Interviewer: The target is an HPt domain-containing protein from Planktothricoides, possibly just one domain of it. Where does the nanobody sit?

Designer: On a mostly helical surface, with hydrophobic side chains bordered by polar and charged ones. All structures and binding effects here are model predictions, so experiments might show something different.

Interviewer: The target sequence is: MINPHRWAEISGGDKAFEIKLLAIYLEQTEGYLADLKKGLINYYAVLVAKLAHQIKGASANVGIEDIAEIARSLQANAKSHHIKVADGLIGELNQLNSLLQQLKNYVADLKLRNGSSAEYREHLGKISRWQTT

The starting nanobody is: QVQLVESGGGLVQAGGSLRLSCAASGSIFRIYAYGWYRQAPGKQRELVAAIWSDDDKNYADSVKGRFTISRDNAKNTVYLQMNSLKPGDTAVYYCNLFPDSDGVLRFYWGQGTQVTVSS

Predicted complex (target, then binder):
Amino acid sequence: MINPHRWAEISGGDKAFEIKLLAIYLEQTEGYLADLKKGLINYYAVLVAKLAHQIKGASANVGIEDIAEIARSLQANAKSHHIKVADGLIGELNQLNSLLQQLKNYVADLKLRNGSSAEYREHLGKISRWQTT
Amino acid sequence: QVQLVESGGGLVQAGGSLRLSCAASGSIFRIYAYGWYRQAPGKQRELVAAIWSDDDKNYADSVKGRFTISRDNAKNTVYLQMNSLKPGDTAVYYCNLFPDSDGVLRFYWGQGTQVTVSS
Repeated sequence: MINPHRWAEISGGDKAFEIKLLAIYLEQTEGYLADLKKGLINYYAVLVAKLAHQIKGASANVGIEDIAEIARSLQANAKSHHIKVADGLIGELNQLNSLLQQLKNYVADLKLRNGSSAEYREHLGKISRWQTT
Repeated sequence: QVQLVESGGGLVQAGGSLRLSCAASGSIFRIYAYGWYRQAPGKQRELVAAIWSDDDKNYADSVKGRFTISRDNAKNTVYLQMNSLKPGDTAVYYCNLFPDSDGVLRFYWGQGTQVTVSS
């Protein structure tokens, strides 16, 4: 899910910084995903590939590796197939949507607990456990 | 696509002050945050201060009350006012920018400016 080394490089472990970064990432990536879904429904493979590339890039830059890998696969599949025969594209879209919802729930929980550094360190442990599933 | 120009570093006595500046130029669509980071020899780079587009600020515990981050949105410039400097503040200070460029969230880094605090 979140790469702890990349995250430490970006945020220095500051929980308020991480909450704000994740909120910006979620808002932008949800927008890309909504447009990607429209491209898939309308059989516009070029748009799907472009939006998957944007999701991949943003996710990799902030260290959300699971979403970046699915977006990479989605981009490659959209480039190499007629979009209307790609049942795997719909499956990958559903996986992206599920992971985004999990991340939204995590950020909401982190905001509720943002009164203690000890609680923040516990949340980092939850991210690591999340990454093992 | 984005260029960062840092200034204001130098040598200063303990207890003194410095003001760092960093101007961003190039293909800037949207700026979400500016940051100042520092790296001392043999240590990991650490976040010193950040300022967000909604004017929220973050400070490392080691600099709270001594350092102030600010920005001038018209000039795409971020500042770090460093007061009551200590020898432990000696480091290369890096400006960082979190922009939306080409619809891809990116972090851009400056080349750094040396701050040296003598006892």

Numbering runs sequentially along each chain, without an antibody scheme. What happens with Ala33→Met, Asp102→Gly and Val104→Ile in the binder?

Designer: Ala33, in CDR1, has no lasting contact. In CDR3, Asp102 makes a backbone hydrogen bond to target Gln54, and Val104 rests against target Gln54 and Gly57. The mutations are predicted to stabilize the complex greatly, and this becomes the working design. Met33 reaches target Phe17, Gly102 only grazes Gln54, Ile104 keeps valine's partners, and binder Phe98 gains target Val62. Extra hydrophobic packing may explain it, though no single mutation can take the credit.

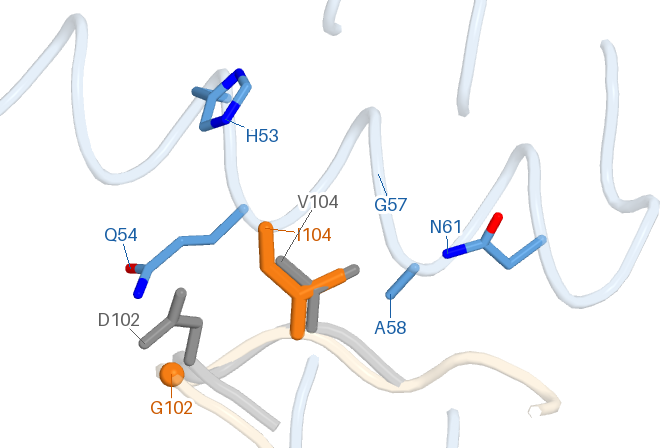
Val104→Ile and Asp102→Gly are shown near target Gln54 and Gly57, with old side chains gray, new ones orange and target residues blue. Only one of the repeated predictions is pictured each time, with dashes for its possible hydrogen bonds; the text follows the consensus of the predictions, so the two can differ.

Interviewer: What about Ala50→Trp with Phe107→Ala?

Designer: Ala50, in CDR2, touches target Phe17, while Phe107, in CDR3, lies against target Ile10 and Leu21. By the model, this mutant is far less likely to bind. It has no reliable placement, so I can only infer that tryptophan crowds the interface or alanine leaves a gap.

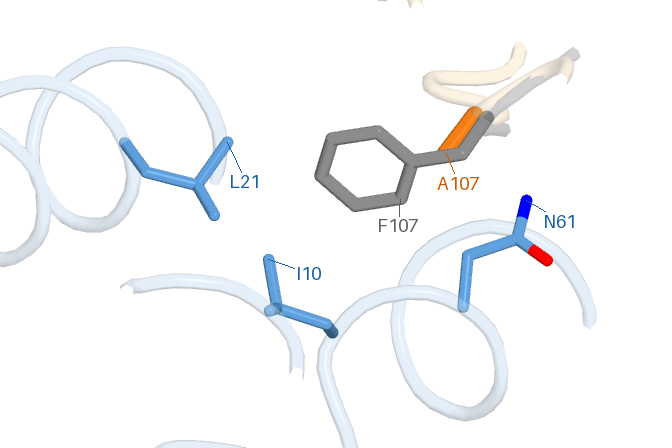
Phe107→Ala is shown with target Ile10, Leu21 and Asn61.

Interviewer: And Met33→Ala with Arg106→Val?

Designer: Met33 contacts target Phe17, and Arg106, in CDR3, leans on target Asn61. The pair is predicted to destabilize the complex severely. No dependable arrangement emerges; losing methionine's packing is a plausible cause, but the arginine could matter too.

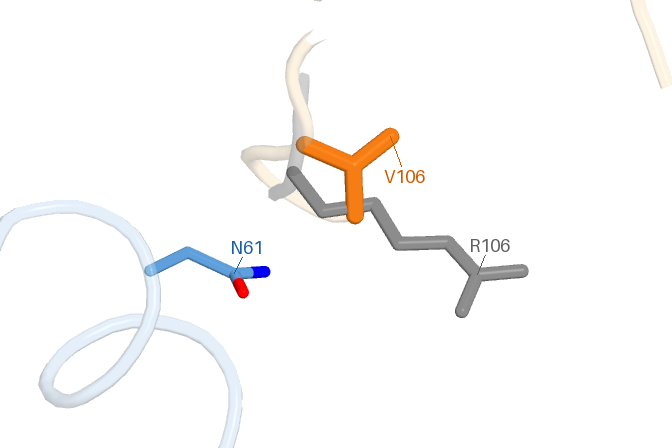
Arg106→Val is shown beside target Asn61.

Interviewer: How do Tyr32→Met, Asn58→Ile and Tyr59→Leu fare?

Designer: Binder Tyr32, in CDR1, touches target Ile24. In CDR2, Asn58 hydrogen-bonds to target Asp14 and sits against it and Phe17, while Tyr59 has no stable partner. The model makes binding much less likely and cannot place this mutant with confidence. Isoleucine cannot supply asparagine's side-chain hydrogen bond, which may contribute.

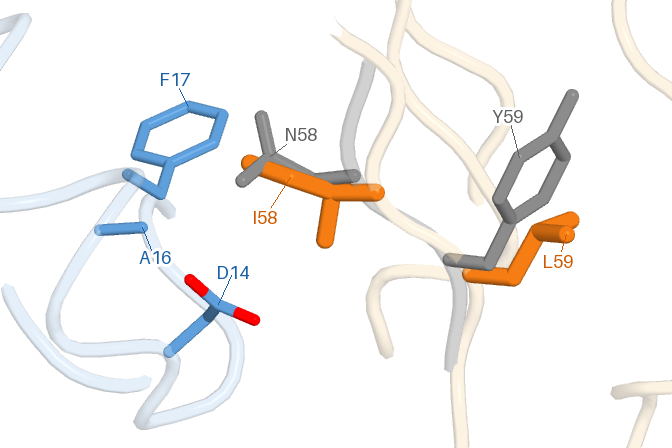
Asn58→Ile and Tyr59→Leu appear with target Asp14, Ala16 and Phe17.

Interviewer: What of Ser53→Asp and Ser101→Thr?

Designer: Neither serine, in CDR2 and CDR3 respectively, holds a target contact. Together the mutations are predicted to stabilize the complex, and both enter the working design. The new residues also lack steady contacts. Binder Ile104 gains target His53, while binder Phe98 loses target Val62, and the hydrogen bonds from binder Asp100 to target Gln28 and binder Gly103 to target Tyr32 disappear. These contacts don't explain the gain.

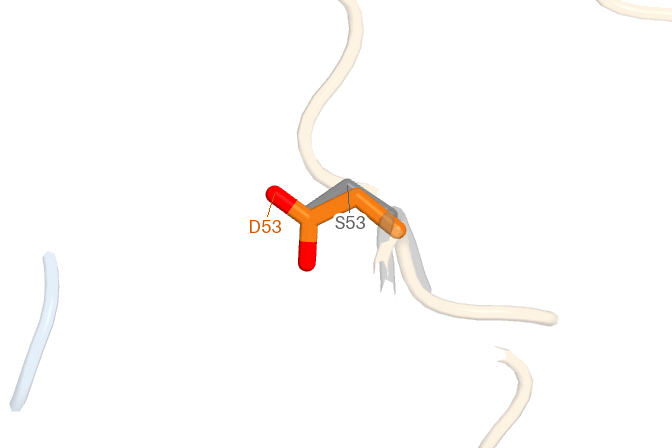
Ser53→Asp is shown with no target residue close enough to draw.

Interviewer: What do Leu105→Asp and Phe107→Asp do?

Designer: Leu105, in CDR3, nestles among target Ile24, Tyr25, Gln28 and Ala58, and Phe107 covers target Ile10 and Leu21. A large destabilization is predicted, with no trustworthy bound structure. Burying two carboxylates against this largely nonpolar surface probably costs them their water without providing partners.

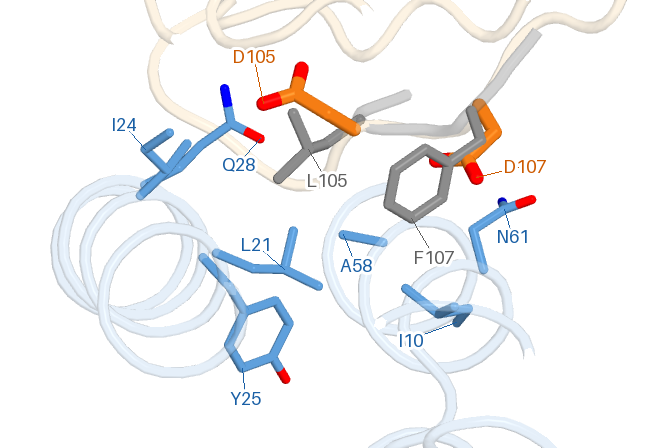
Leu105→Asp and Phe107→Asp are laid onto the earlier design's pose, near target Ile10, Leu21, Ile24 and Tyr25.

Interviewer: And Gly103→Phe with Ile104→Val?

Designer: Gly103 brushes target Tyr32 and Gln54. Ile104 contacts target His53, Gln54 and Gly57, with a backbone hydrogen bond to Gln54. This mutant is less likely to bind, by the model. Phe103 still only brushes its neighbours, Val104 retains just Gly57, and binder Leu105 loses target Ile24. The ring apparently adds little to offset the lost packing.

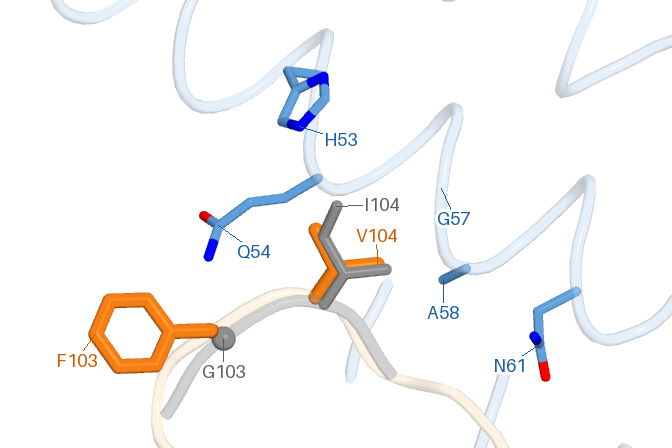
Ile104→Val and Gly103→Phe are shown near target His53, Gln54 and Gly57.

Interviewer: What about Phe107→Leu alone?

Designer: The ring spans target Ile10 and Leu21, and replacing it is predicted to destabilize the complex. Leu107 keeps Ile10 and adds a backbone hydrogen bond to target Asn61, but misses Leu21; binder Leu105 also loses target Ala58. Size or shape seems to matter here as well as hydrophobicity.

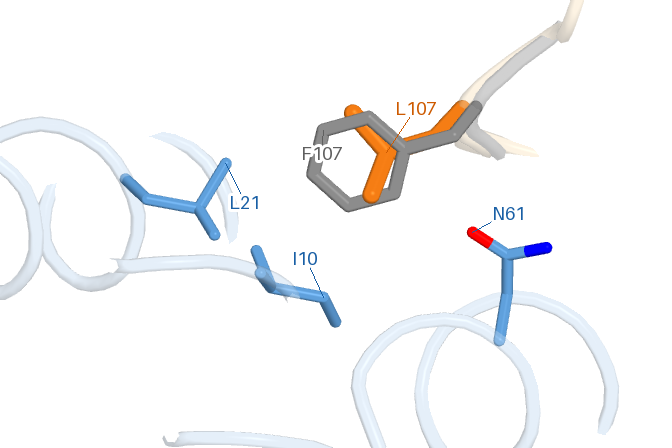
Phe107→Leu appears with target Ile10, Leu21 and Asn61.

Interviewer: How about Tyr32→Leu, Ile104→Glu and Arg106→Tyr?

Designer: Binder Tyr32 meets target Ile24, Ile104 lies along target His53, Gln54 and Gly57, and Arg106 meets target Asn61. Binding becomes far less likely in the model. Leu32 keeps Ile24, Glu104 trades its packing for a backbone hydrogen bond to Asn61, and Tyr106 hardly reaches Asn61. Binder Phe98 and Leu105 both lose target Ile24, although contacts form with target Tyr32 and Val62. Charge at 104 is one suspect among the three changes.

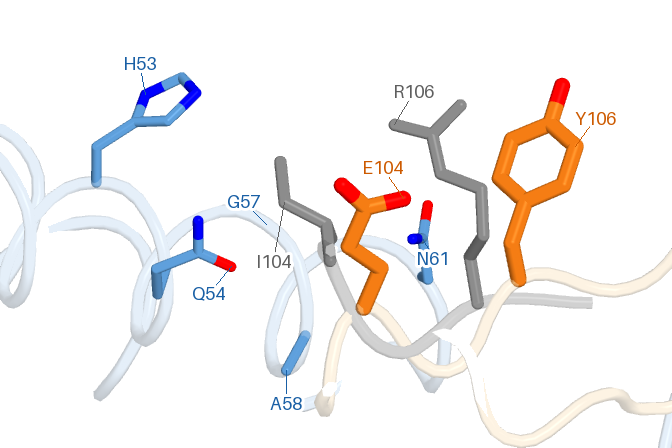
Ile104→Glu and Arg106→Tyr are shown near target Gln54, Gly57 and Asn61.

Interviewer: And Asn58→Asp?

Designer: Asn58 touches target Phe17 and hydrogen-bonds to target Asp14. The mutation is predicted to destabilize the complex strongly. It puts a negative charge beside Asp14, and since the shape scarcely changes, repulsion is the likely cause. A new backbone hydrogen bond from binder Leu105 to target Asn61 doesn't compensate.

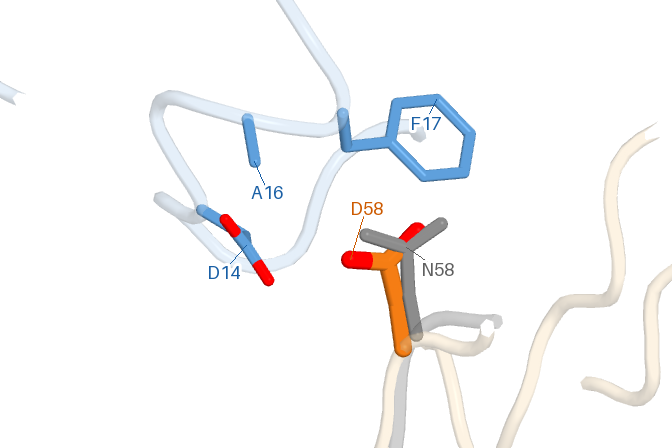
Asn58→Asp is shown with target Asp14, Ala16 and Phe17.

Interviewer: What happens with Phe98→Val?

Designer: Phe98, in CDR3, presses against target Leu21 and Ile24. The model finds this mutant less likely to bind. Val98 has no lasting contact, probably because it is too short, and the loop's contacts shift, with Ile104 gaining target Ala58 and Leu105 losing target Gln28.

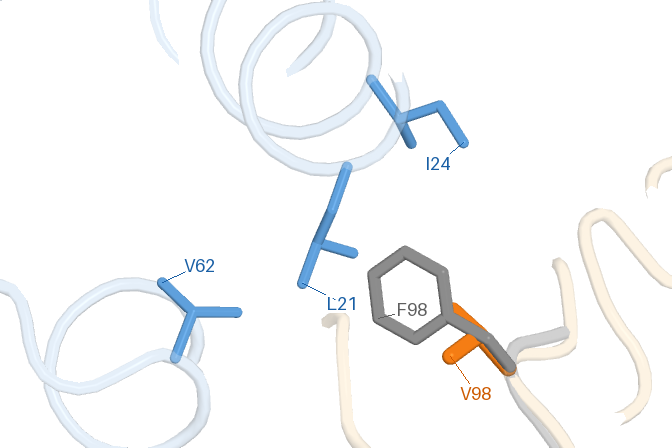
Phe98→Val appears with target Leu21, Ile24 and Val62.

Interviewer: And Phe98→Ile with Ile104→Leu?

Designer: Phe98 covers target Leu21 and Ile24, and Ile104 covers target His53, Gln54 and Gly57. The prediction is a much less stable complex. Ile98 only skims Leu21, while Leu104 gains target Ala58 but loses His53 and the hydrogen bond to Gln54. Both may fit less well despite remaining hydrophobic.

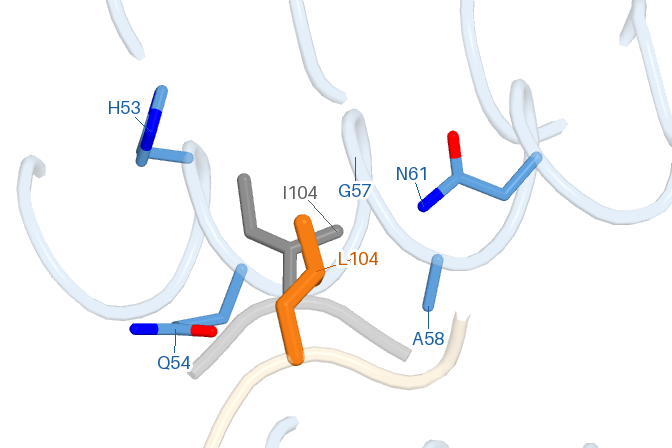
Ile104→Leu is shown near target His53, Gln54, Gly57 and Ala58.

Interviewer: What do Asp54→Glu and Asn58→Ile do?

Designer: Asp54, in CDR2, forms a salt bridge with target Lys20, and Asn58 hydrogen-bonds to target Asp14. The pair is predicted to destabilize the complex. Both polar links vanish, though Ile58 still rests on target Asp14 and Phe17, and binder Trp52 loses target Leu21. Any of these losses could contribute.

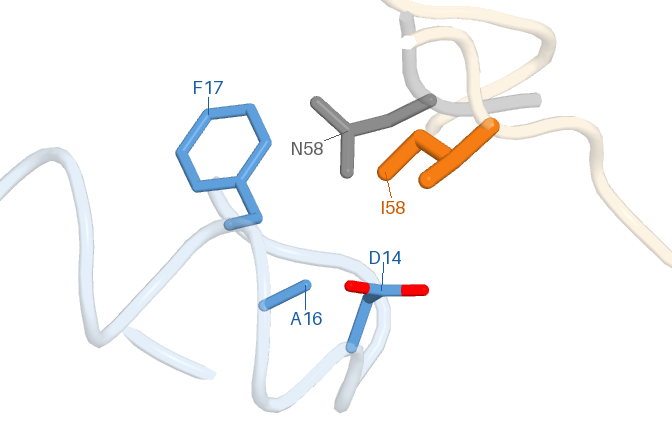
Asn58→Ile is shown with target Asp14, Ala16 and Phe17.

Interviewer: How does Asp56→Ser fare?

Designer: Asp56, also in CDR2, lies against target Lys20 and forms another salt bridge with it. Predicted stability is about the same, and the working design keeps aspartate. Ser56 hydrogen-bonds to Lys20, which may be an adequate substitute.

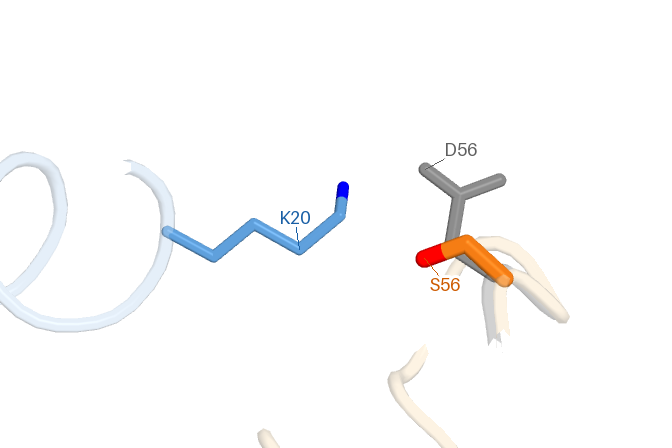
Asp56→Ser appears beside target Lys20.

Interviewer: And Leu105→Ala?

Designer: Leu105 fills the space between target Ile24, Tyr25, Gln28 and Ala58. By the model, the mutant is less likely to bind. Alanine reaches only Ala58, presumably leaving that space underfilled, and binder Phe107 takes over from Arg106 against target Asn61.

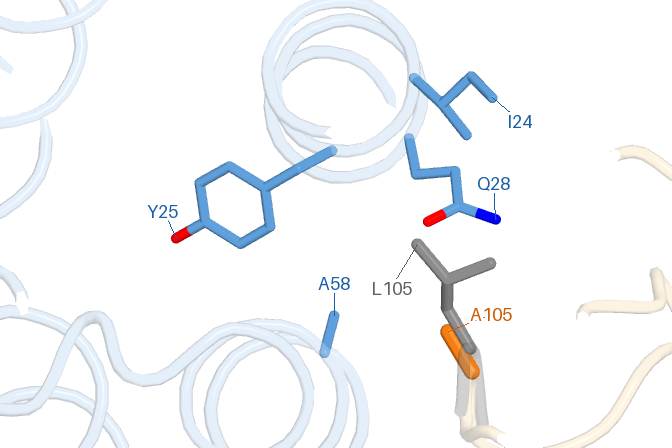
Leu105→Ala is shown among target Ile24, Tyr25, Gln28 and Ala58.

Interviewer: What about Pro99→Val?

Designer: Pro99, in CDR3, has no steady partner on the target. The mutation is predicted to stabilize the complex and joins the working design. Valine has no partner either, but binder Phe98 regains target Val62, and binder Asp100 and Gly103 recover their hydrogen bonds to target Gln28 and Tyr32. Binder Ile104 loses target His53, and Arg106 loses target Asn61. Removing proline's backbone constraint may let the loop settle differently.

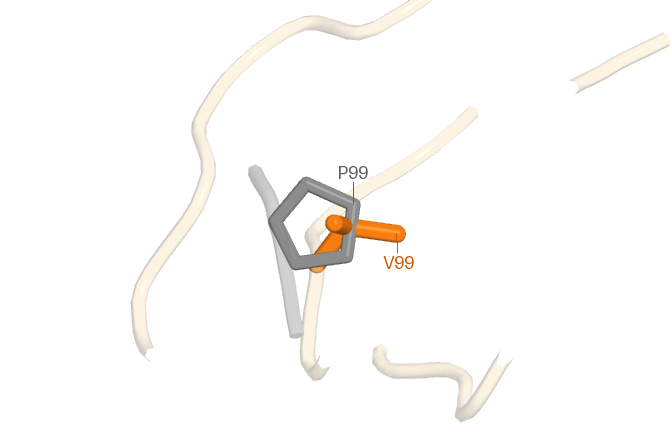
Pro99→Val is shown with no target residue near enough to draw.

Interviewer: And Asp56→Glu?

Designer: Asp56 pairs with target Lys20. The mutant is about equally likely to bind, by the model, and isn't carried forward. Glu56 makes only glancing contact with Lys20, suggesting that this salt bridge is dispensable.

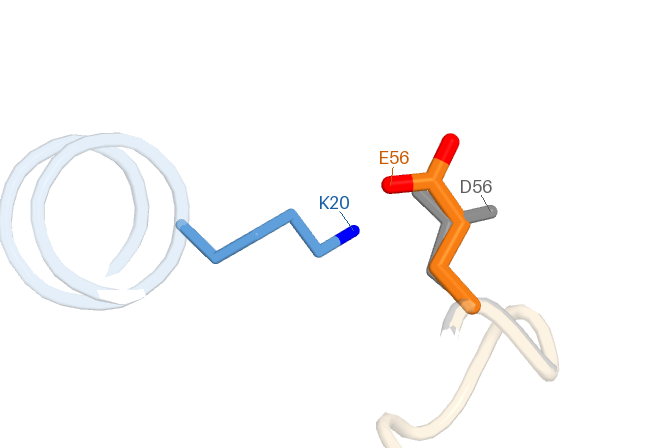
Asp56→Glu is shown beside target Lys20.

Interviewer: What about Asp56→Glu with Ile104→Leu?

Designer: Asp56 pairs with target Lys20, and Ile104 now rests on target Gln54 and Gly57. These mutations are predicted to destabilize the complex greatly. Glu56 touches Lys20 without a salt bridge, Leu104 keeps only Gln54, and binder Leu105 loses target Tyr25 and a backbone hydrogen bond to target Asn61. Since Asp56→Glu alone changes little, leucine's different branching is the likely cause.

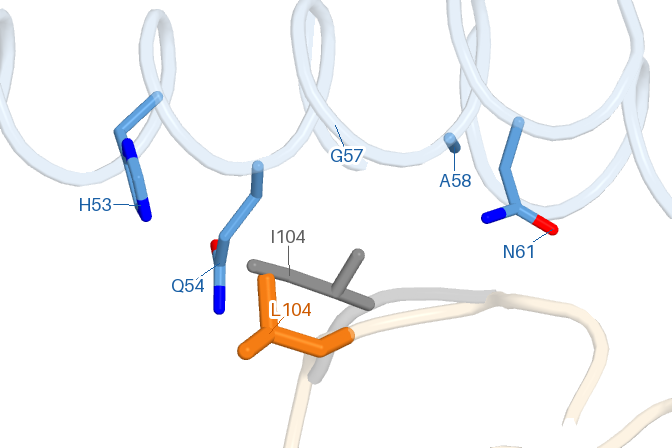
Ile104→Leu appears near target Gln54, Gly57 and Asn61.

Interviewer: Which design comes out best overall?

Designer: The one carrying Ala33→Met, Ser53→Asp, Pro99→Val, Ser101→Thr, Asp102→Gly and Val104→Ile. By the model, it is far more likely to bind than the start, and its interface is confidently predicted.

Its sequence is: QVQLVESGGGLVQAGGSLRLSCAASGSIFRIYMYGWYRQAPGKQRELVAAIWDDDDKNYADSVKGRFTISRDNAKNTVYLQMNSLKPGDTAVYYCNLFVDTGGILRFYWGQGTQVTVSS

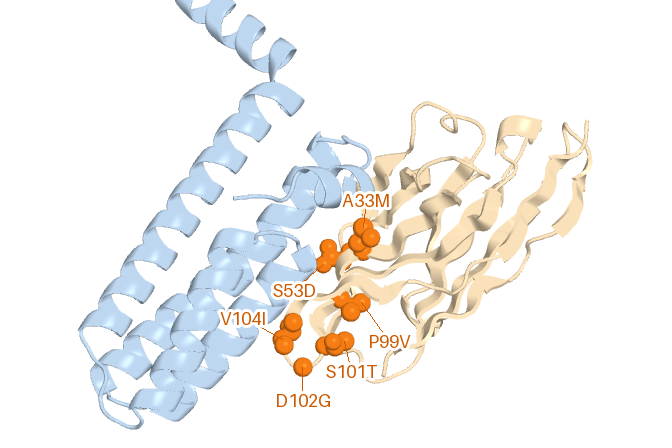
The whole final complex is shown with the target pale blue, the binder pale orange and side chains that differ from the start as orange spheres.

Interviewer: So what does this target want from a binder?

Designer: The predictions favor large hydrophobic side chains over target Ile10, Leu21, Ile24 and Tyr25: phenylalanine at binder positions 98 and 107, and leucine at 105. Isoleucine appears to suit 104, against target Gln54 and Gly57, and valine is preferred to proline at 99. Binder Met33, Leu47, Ala50 and Trp52 surround target Phe17, though their individual contributions aren't isolated.

Among polar contacts, the predictions favor neutral Asn58 beside target Asp14. Binder Asp54 may be worth keeping for target Lys20, whereas position 56 tolerates serine or glutamate. They disfavor negative charge at 58, smaller side chains at 98, 105 or 107, and probably leucine at 104 or acidic residues at the hydrophobic CDR3 contacts.